# Mutating a minibinder against a bacterial nucleotidyltransferase domain protein

The target is a bacterial polymerase beta nucleotidyltransferase domain-containing protein.

Target sequence: MMYQPLLKKLKDNFGDRLKTVVLFGSQARSKAVLNRDNDIFVVVDDLPQDPLKRLKQIRQTILYIPLQINFIAKTPEEVEHNLTPLLLEICVDGICLYGDEYFEHYRQRGLRALKQSGLKRKRVGKEWYWQFDEIPKKNWELTWEGFREFE

Starting minibinder: MLYGLINFFLKVVKEKAPEFADEIKKIFDELYASTSVAEIIKVFKKLKKYMEKFKDNKELAKLLFSVLMHIAEYVNQFFPKEDYKEVKKILNE

Predicted complex (target, then binder):
Amino acid sequence: MMYQPLLKKLKDNFGDRLKTVVLFGSQARSKAVLNRDNDIFVVVDDLPQDPLKRLKQIRQTILYIPLQINFIAKTPEEVEHNLTPLLLEICVDGICLYGDEYFEHYRQRGLRALKQSGLKRKRVGKEWYWQFDEIPKKNWELTWEGFREFE
Amino acid sequence: MLYGLINFFLKVVKEKAPEFADEIKKIFDELYASTSVAEIIKVFKKLKKYMEKFKDNKELAKLLFSVLMHIAEYVNQFFPKEDYKEVKKILNE
């Protein structure tokens, strides 16, 4: 398994703080090329709030892993607080490498919210973006409990 | 990825609302030259004003809204959550 050394390093360093590790992006969409970047989403408890310190801590954990990795790292609180276009992509395409129960809980909530939202995934060239069928006319929020409009 | 969407949006602007193309191009040049989140938020506000100008062009309005959502996601990825809350507030206005 190409990702087993990565998972071992993350589990060794974070232990029980590591909630889930998810592959997303082009590698997850079954267009994988061995020399391409690997987009990895991790949920880890008690990460530094400063983004540069956070990235540095994660990068140091995997320093000698022979993969090109782009990390997105969030705490459980950060994931619960916002459902964003990035998290929607992860729900749709993500391949869970670790923490299936944690990830699947959020995936099902995200997919349900996506169906309620009227967001569609559109393609431009080799990239994807999200677009509403109808632009919300009121204040709106996409949440893990569903799509909401309010005054 | 954001570059691709922005370039596509500019192409559609040149086709459907060419009178705004140069001004919008300059706004994106300003975005690319930004060195702080404060500058990014300033550019975000400038772009958001075009939602009103494009309200009668469904294709442009939807595409601009997508651009704004993806700029907001860039802020979410790389800057504190307070900055993301600010761009989300602007987007919802």

All structures and binding effects described here are computed predictions, not measurements.

## Round 1: G4E

Problem: Gly4, in the binder's first helix, only grazes the target's Val124 and Glu127. Is G4E predicted to make the association less stable?

Solution: No, the predicted association becomes more stable, and the variant becomes the parent, the design on which further mutations are made. Glu4 rests against both target residues, while the binder's Met1 loses its backbone hydrogen bond to Glu127. The added contact may outweigh having two negative charges close together.

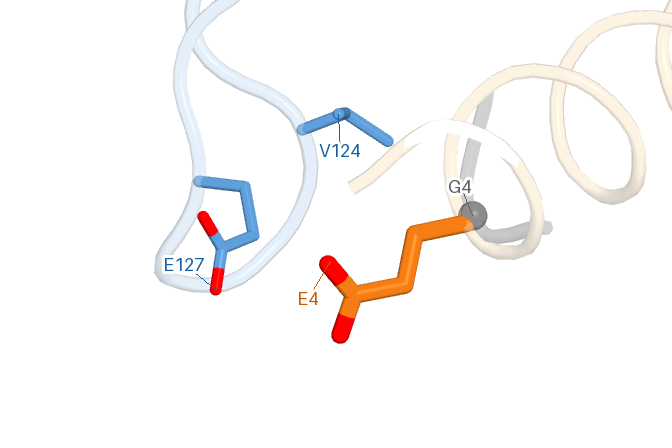
G4E beside the target's Val124 and Glu127, with the old side chain in gray, the new one in orange and target residues in blue. Only one of the repeated predictions is pictured each time, with dashes for its possible hydrogen bonds; the text goes by what most predictions agree on, which may be fewer bonds.

## Round 2: S66D

Problem: Ser66, in the binder's fourth helix, lies against the target's Tyr129 and hydrogen-bonds to the backbone of its Trp130. In predicted binding, is S66D an improvement or a regression?

Solution: A large predicted regression, so the parent stays. Asp66 still touches Tyr129 but trades the Trp130 bond for one to the target's Gln131. The binder's Leu63 loses Tyr129, and its Met69 loses the target's Leu119. The site probably suits a small hydroxyl that can reach the backbone, and a charged carboxylate is a poor substitute.

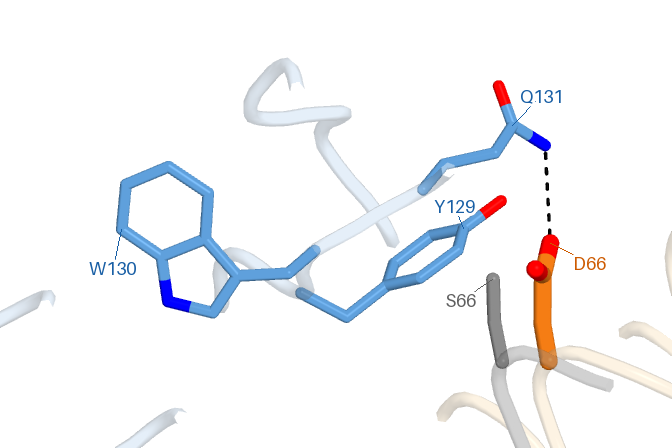
S66D with the target's Tyr129, Trp130 and Gln131.

## Round 3: L5V, L63Q, F79W and L91Y

Problem: The binder's Leu5 and Leu63 both lean on the target's Tyr129. Its Phe79 and Leu91 only brush the target's Pro51 and Trp140, respectively. Is this variant predicted to bind better, worse or the same?

Solution: Far worse in the prediction, and it is set aside. Val5 still meets Tyr129, Gln63 hydrogen-bonds to it, Trp79 remains peripheral and Tyr91 settles against Trp140. The binder's Glu4 loses the target's Val124. Thinner hydrophobic cover around Tyr129 could be the cost, but no single mutation can be blamed.

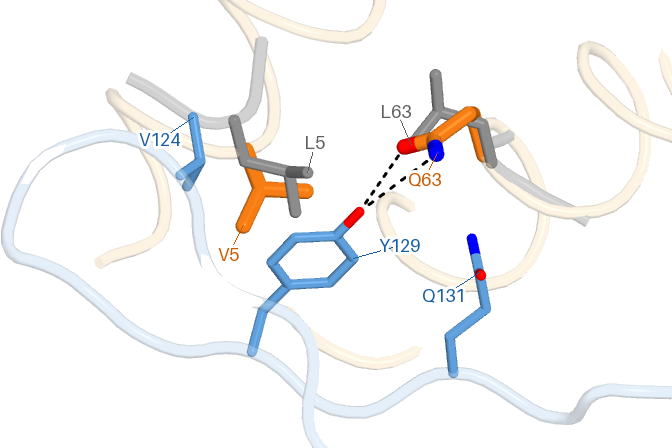
L63Q and L5V with the target's Val124, Tyr129 and Gln131.

## Round 4: F65L

Problem: Phe65, in the binder's fourth helix, contacts a hydrophobic patch formed by the target's Phe132, Ile135, Pro136 and Trp140. Is F65L expected to be a stronger or weaker binder?

Solution: Stronger, by prediction, and it becomes the parent. Leu65 keeps only Phe132 and Ile135, and some other contacts with the target's tryptophans fade. However, the binder's Met69 reaches the target's Pro85, its Glu73 bonds to the backbone of the target's Leu86, and its Lys88 bonds to the target's Asn82. A smaller hydrophobic side chain may let the helix sit more comfortably.

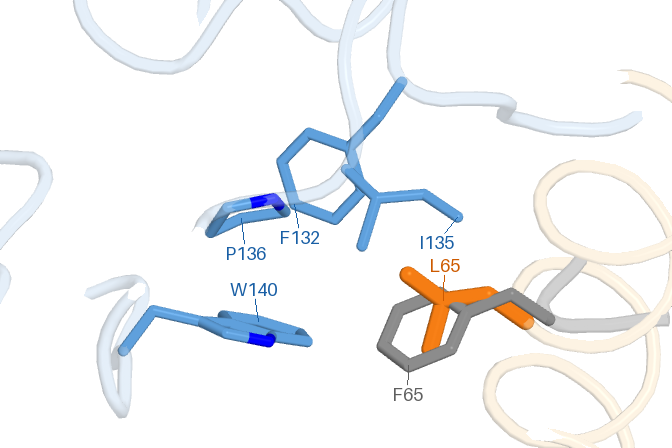
F65L with the target's Phe132, Ile135, Pro136 and Trp140.

## Round 5: N76S

Problem: Asn76, in the binder's fourth helix, hydrogen-bonds through its backbone to the target's Lys74. Does the modelled N76S variant hold onto the target as well as before?

Solution: Yes, about as well in the model, and the parent is unchanged. Ser76 has no consistent target contact. The target's Asn82 and Pro85 each swap one binder partner for another, so gains and losses may cancel.

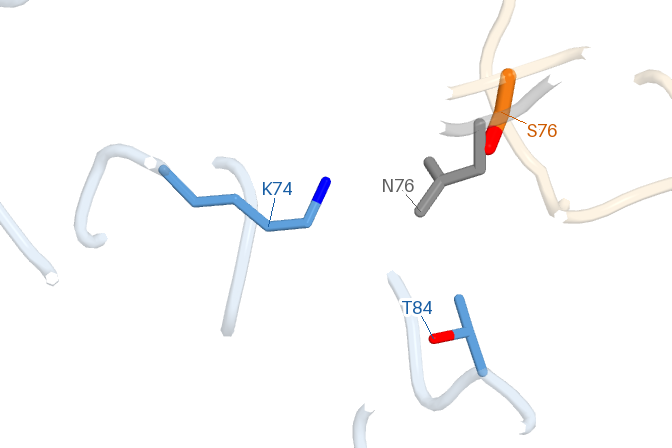
N76S with the target's Lys74 and Thr84.

## Round 6: F78Y

Problem: Phe78, in the binder's fourth helix, makes only glancing contact with the target's Pro51. Going by the prediction, would you keep F78Y or drop it?

Solution: Either way, since predicted binding hardly shifts. The parent retains Phe78. Tyr78 is just as marginal a neighbor of Pro51, and its hydroxyl apparently finds no partner on the target.

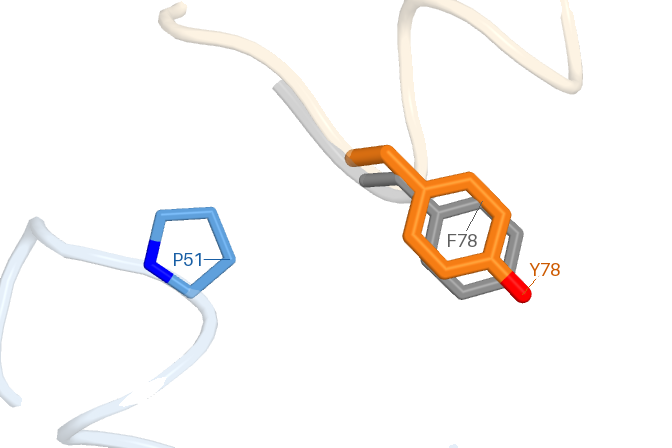
F78Y with the target's Pro51.

## Round 7: E73K

Problem: Glu73, in the binder's fourth helix, hydrogen-bonds to the target's Thr84 and to the backbone of its Leu86, and also rests against Leu86. Is E73K predicted to make the association less stable?

Solution: Yes, the predicted association becomes less stable, so Glu73 stays. Lys73 touches the target's Pro85 and Leu86 and forms a salt bridge with its Glu89, but both hydrogen bonds disappear. The binder's Met69 also loses the target's Phe132 and Trp140. Lysine's ammonium group cannot accept hydrogen bonds, and the salt bridge apparently does not compensate.

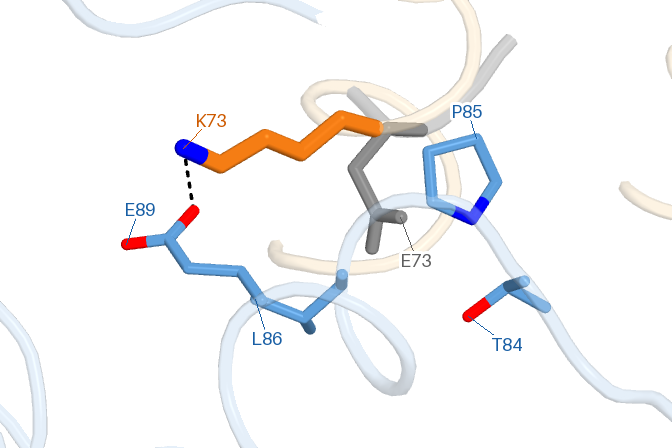
E73K with the target's Thr84, Pro85, Leu86 and Glu89.

## Round 8: M1Q, L5Q, F8Y and K58A

Problem: The binder's Met1, Leu5 and Phe8 touch the target's Glu127, Tyr129 and Val124, respectively, while its Lys58 has no lasting contact. In predicted binding, is changing all four an improvement or a regression?

Solution: A large predicted regression, and the parent stands. The variant cannot be placed reliably on the target, so there are no new contacts to interpret. Putting polar glutamine where leucine met an aromatic ring is one plausible cost, though this round cannot separate the mutations.

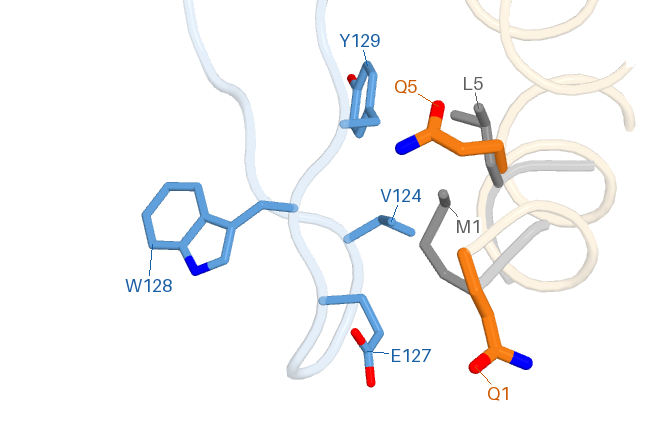
M1Q and L5Q, laid onto the parent's pose, with the target's Val124, Glu127, Trp128 and Tyr129.

## Round 9: S66M

Problem: The binder's Ser66 still touches the target's Tyr129 and bonds to its Trp130 backbone. Is S66M predicted to bind better, worse or the same?

Solution: Worse in the prediction, so serine stays. Met66 spreads across the target's Lys122, Tyr129, Trp130 and Gln131 but makes no hydrogen bond. As with aspartate, the Trp130 bond goes and the binder's Leu63 loses Tyr129. That shared pattern suggests serine's small size and hydroxyl matter more than extra contact area.

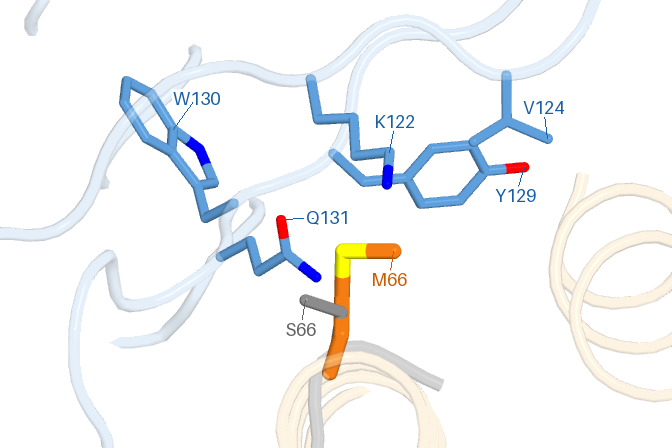
S66M with the target's Lys122, Val124, Tyr129, Trp130 and Gln131.

## Round 10: F8Y

Problem: Phe8, in the binder's first helix, sits against the target's Val124. Is F8Y alone expected to be a stronger or weaker binder?

Solution: Neither, as it is predicted to be about on par, and the parent is retained. Tyr8 makes the same contact, so the ring seems sufficient with or without a hydroxyl. F8Y by itself is therefore unlikely to explain round 8.

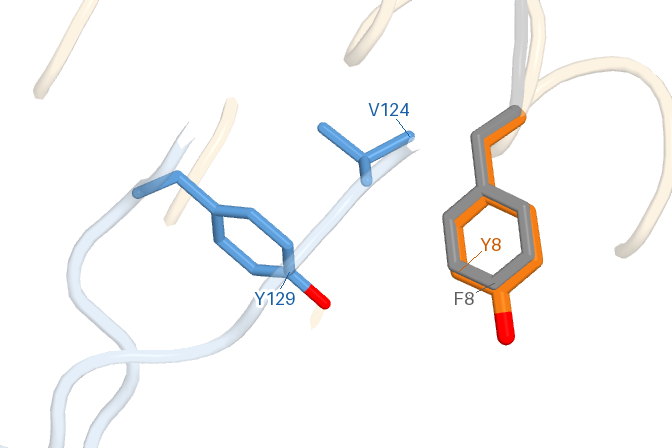
F8Y with the target's Val124 and Tyr129.

## Round 11: E4G

Problem: The binder's Glu4 touches the target's Val124 and lies near the like charge of its Glu127. With E4G restoring glycine, does the modelled binder hold on as well as before?

Solution: Yes, about as well in the model, and Glu4 is carried forward. Gly4 gives up the Val124 contact but makes a backbone hydrogen bond to Glu127, with no charge repulsion. This tempers round 1: any advantage of glutamate seems to depend on the rest of the design, which now includes Leu65.

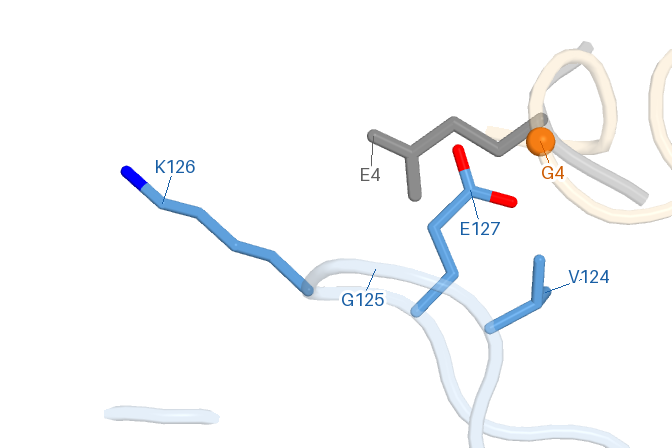
E4G with the target's Val124, Gly125, Lys126 and Glu127.

## Round 12: E73D

Problem: The binder's Glu73 bonds to the target's Thr84 and Leu86 backbone while touching Leu86. Going by the prediction, would you keep E73D or drop it?

Solution: Keep it, because predicted binding improves. This is the new parent. Asp73 preserves those interactions and adds contact with the target's Pro85, while the binder's Asn76 now meets Thr84. Unlike lysine, aspartate remains a hydrogen-bond acceptor, and its shorter reach may draw the helix closer.

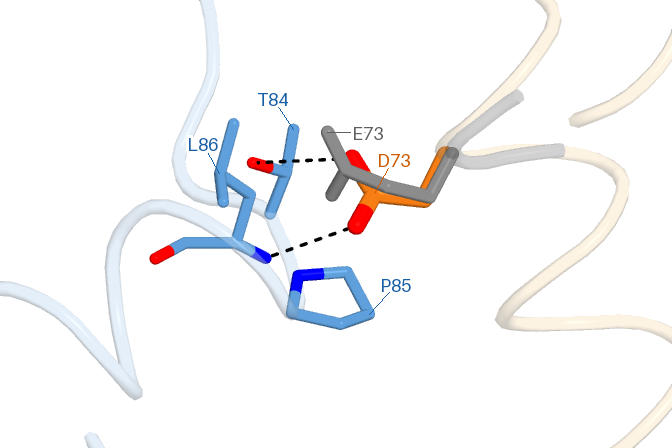
E73D with the target's Thr84, Pro85 and Leu86.

## Round 13: L2K, F8H, K81E and K85Q

Problem: The binder's Phe8 touches the target's Val124. Its Leu2, near the N-terminus, and its Lys81 and Lys85, in the fifth helix, have no regular target partners. Are these mutations predicted to make the association less stable?

Solution: No, the predicted association becomes more stable, and all four enter the parent. Lys2 lies along the target's Glu127 and bonds to its Trp128 backbone. His8 keeps Val124, and Glu81 and Gln85 both bond to the target's Asn82. The binder's Tyr3 and Glu4 gain hydrogen bonds around the target's Lys126 and Glu127, although its Asp73 loses the Thr84 bond. Engaging idle positions probably helps, but the credit belongs to the group.

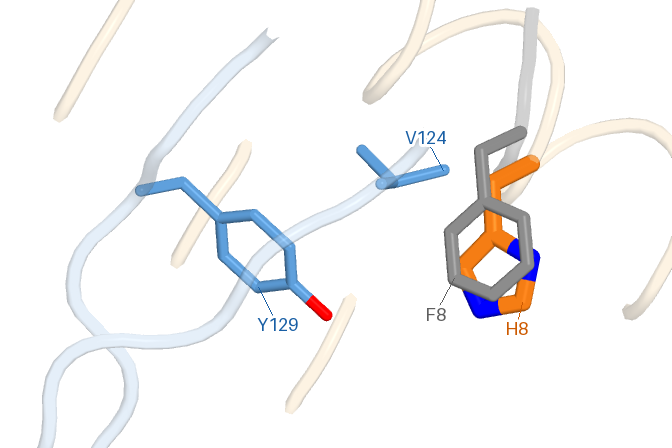
F8H with the target's Val124 and Tyr129.

## Round 14: E4M, A61Q, S66Y and D73N

Problem: The binder's Glu4 contacts the target's Gly125, Lys126 and Glu127, and its Ala61 skims the target's Ile135. Its Ser66 and Asp73 bond to the target's backbone at Trp130 and Leu86, respectively. In predicted binding, is this variant an improvement or a regression?

Solution: A large predicted regression, and none of it is kept. No trustworthy bound arrangement emerges. Bulky tyrosine at position 66 is a suspect, given how aspartate and methionine fared, but the other mutations may contribute too.

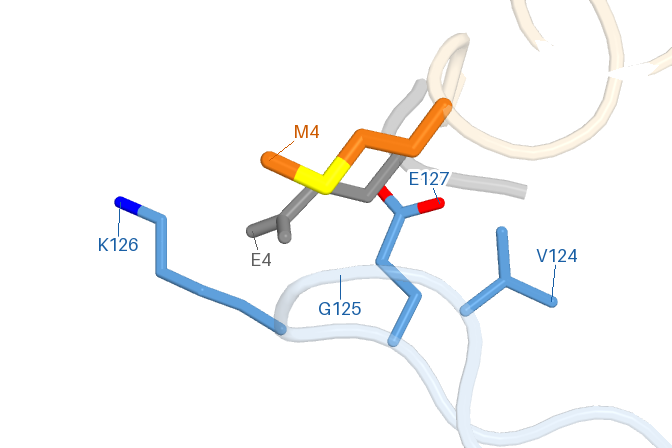
E4M with the target's Val124, Gly125, Lys126 and Glu127.

## Round 15: E4R, K62R, Y84E and Q85E

Problem: The binder's Glu4 bonds to the target's Lys126 backbone and sits near its Glu127. The binder's Lys62 touches the target's Gln131, Asp133 and Ile135 and bonds to the Asp133 backbone. The binder's Tyr84 rests on the target's Asn82 and Thr84, and its Gln85 bonds to that Asn82. Is this variant predicted to bind better, worse or the same?

Solution: Worse in the prediction, so the parent stays. Arg4 removes the like-charge pairing but loses the Lys126 bond, and Arg62 loses the Asp133 bond. Glu84 bonds to Asn82 but leaves Thr84, while Glu85 switches to the target's His81. The binder's Glu81 loses Asn82, and its Lys88 loses a salt bridge to the target's Glu141. These losses may add up, though none is isolated.

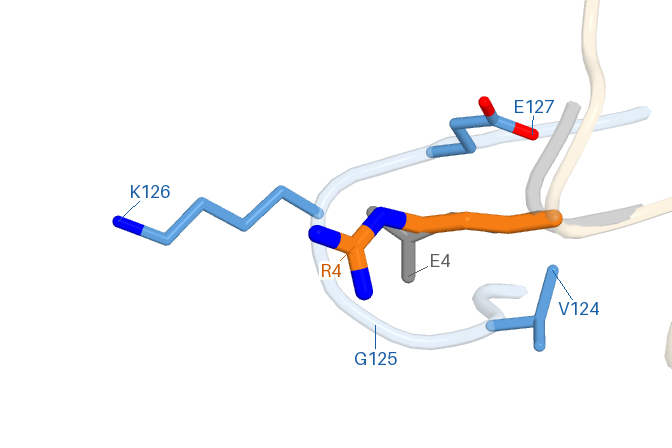
E4R with the target's Val124, Gly125, Lys126 and Glu127.

## The best design

The round 13 design is the overall best, carrying L2K, G4E, F8H, F65L, E73D, K81E and K85Q. It is predicted to bind far better than the starting design, with a confidently modelled interface.

Final sequence: MKYELINHFLKVVKEKAPEFADEIKKIFDELYASTSVAEIIKVFKKLKKYMEKFKDNKELAKLLLSVLMHIADYVNQFFPEEDYQEVKKILNE

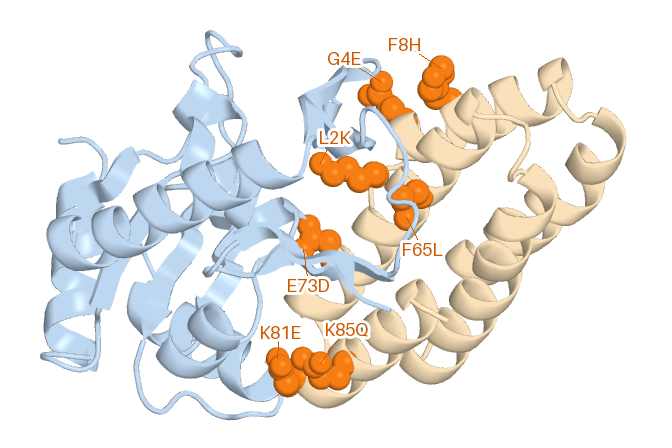
The final complex, with the target in pale blue, the binder in pale orange and side chains that differ from the start as orange spheres.

## What this target wants

The predictions favor an interface centered on the binder's fourth helix. Position 66 does best as serine, bonded to the target's Trp130 backbone. Position 73 favors a short acidic side chain beside the target's Pro85 and Leu86. At position 65, leucine suits the target's Phe132 and Ile135 better than phenylalanine. The binder's Met69 and His70 also contact this face, though neither was varied.

At the edges, the favored design covers the target's Tyr129 with Leu5 and Leu63, reaches its Glu127 and Trp128 with Lys2, and offers its Asn82 polar partners at positions 81, 85 and 88. The evidence here is softer, since these residues changed only in groups or not at all. Binder positions 4, 8, 76 and 78 tolerate at least one alternative.

The predictions argue against larger or charged residues at position 66, lysine at position 73 and, more tentatively, polar replacements for the leucines around the target's Tyr129. They favor preserving hydrogen bonds to the target's backbone at Trp130 and Leu86 over trading them for more contact area or a new salt bridge.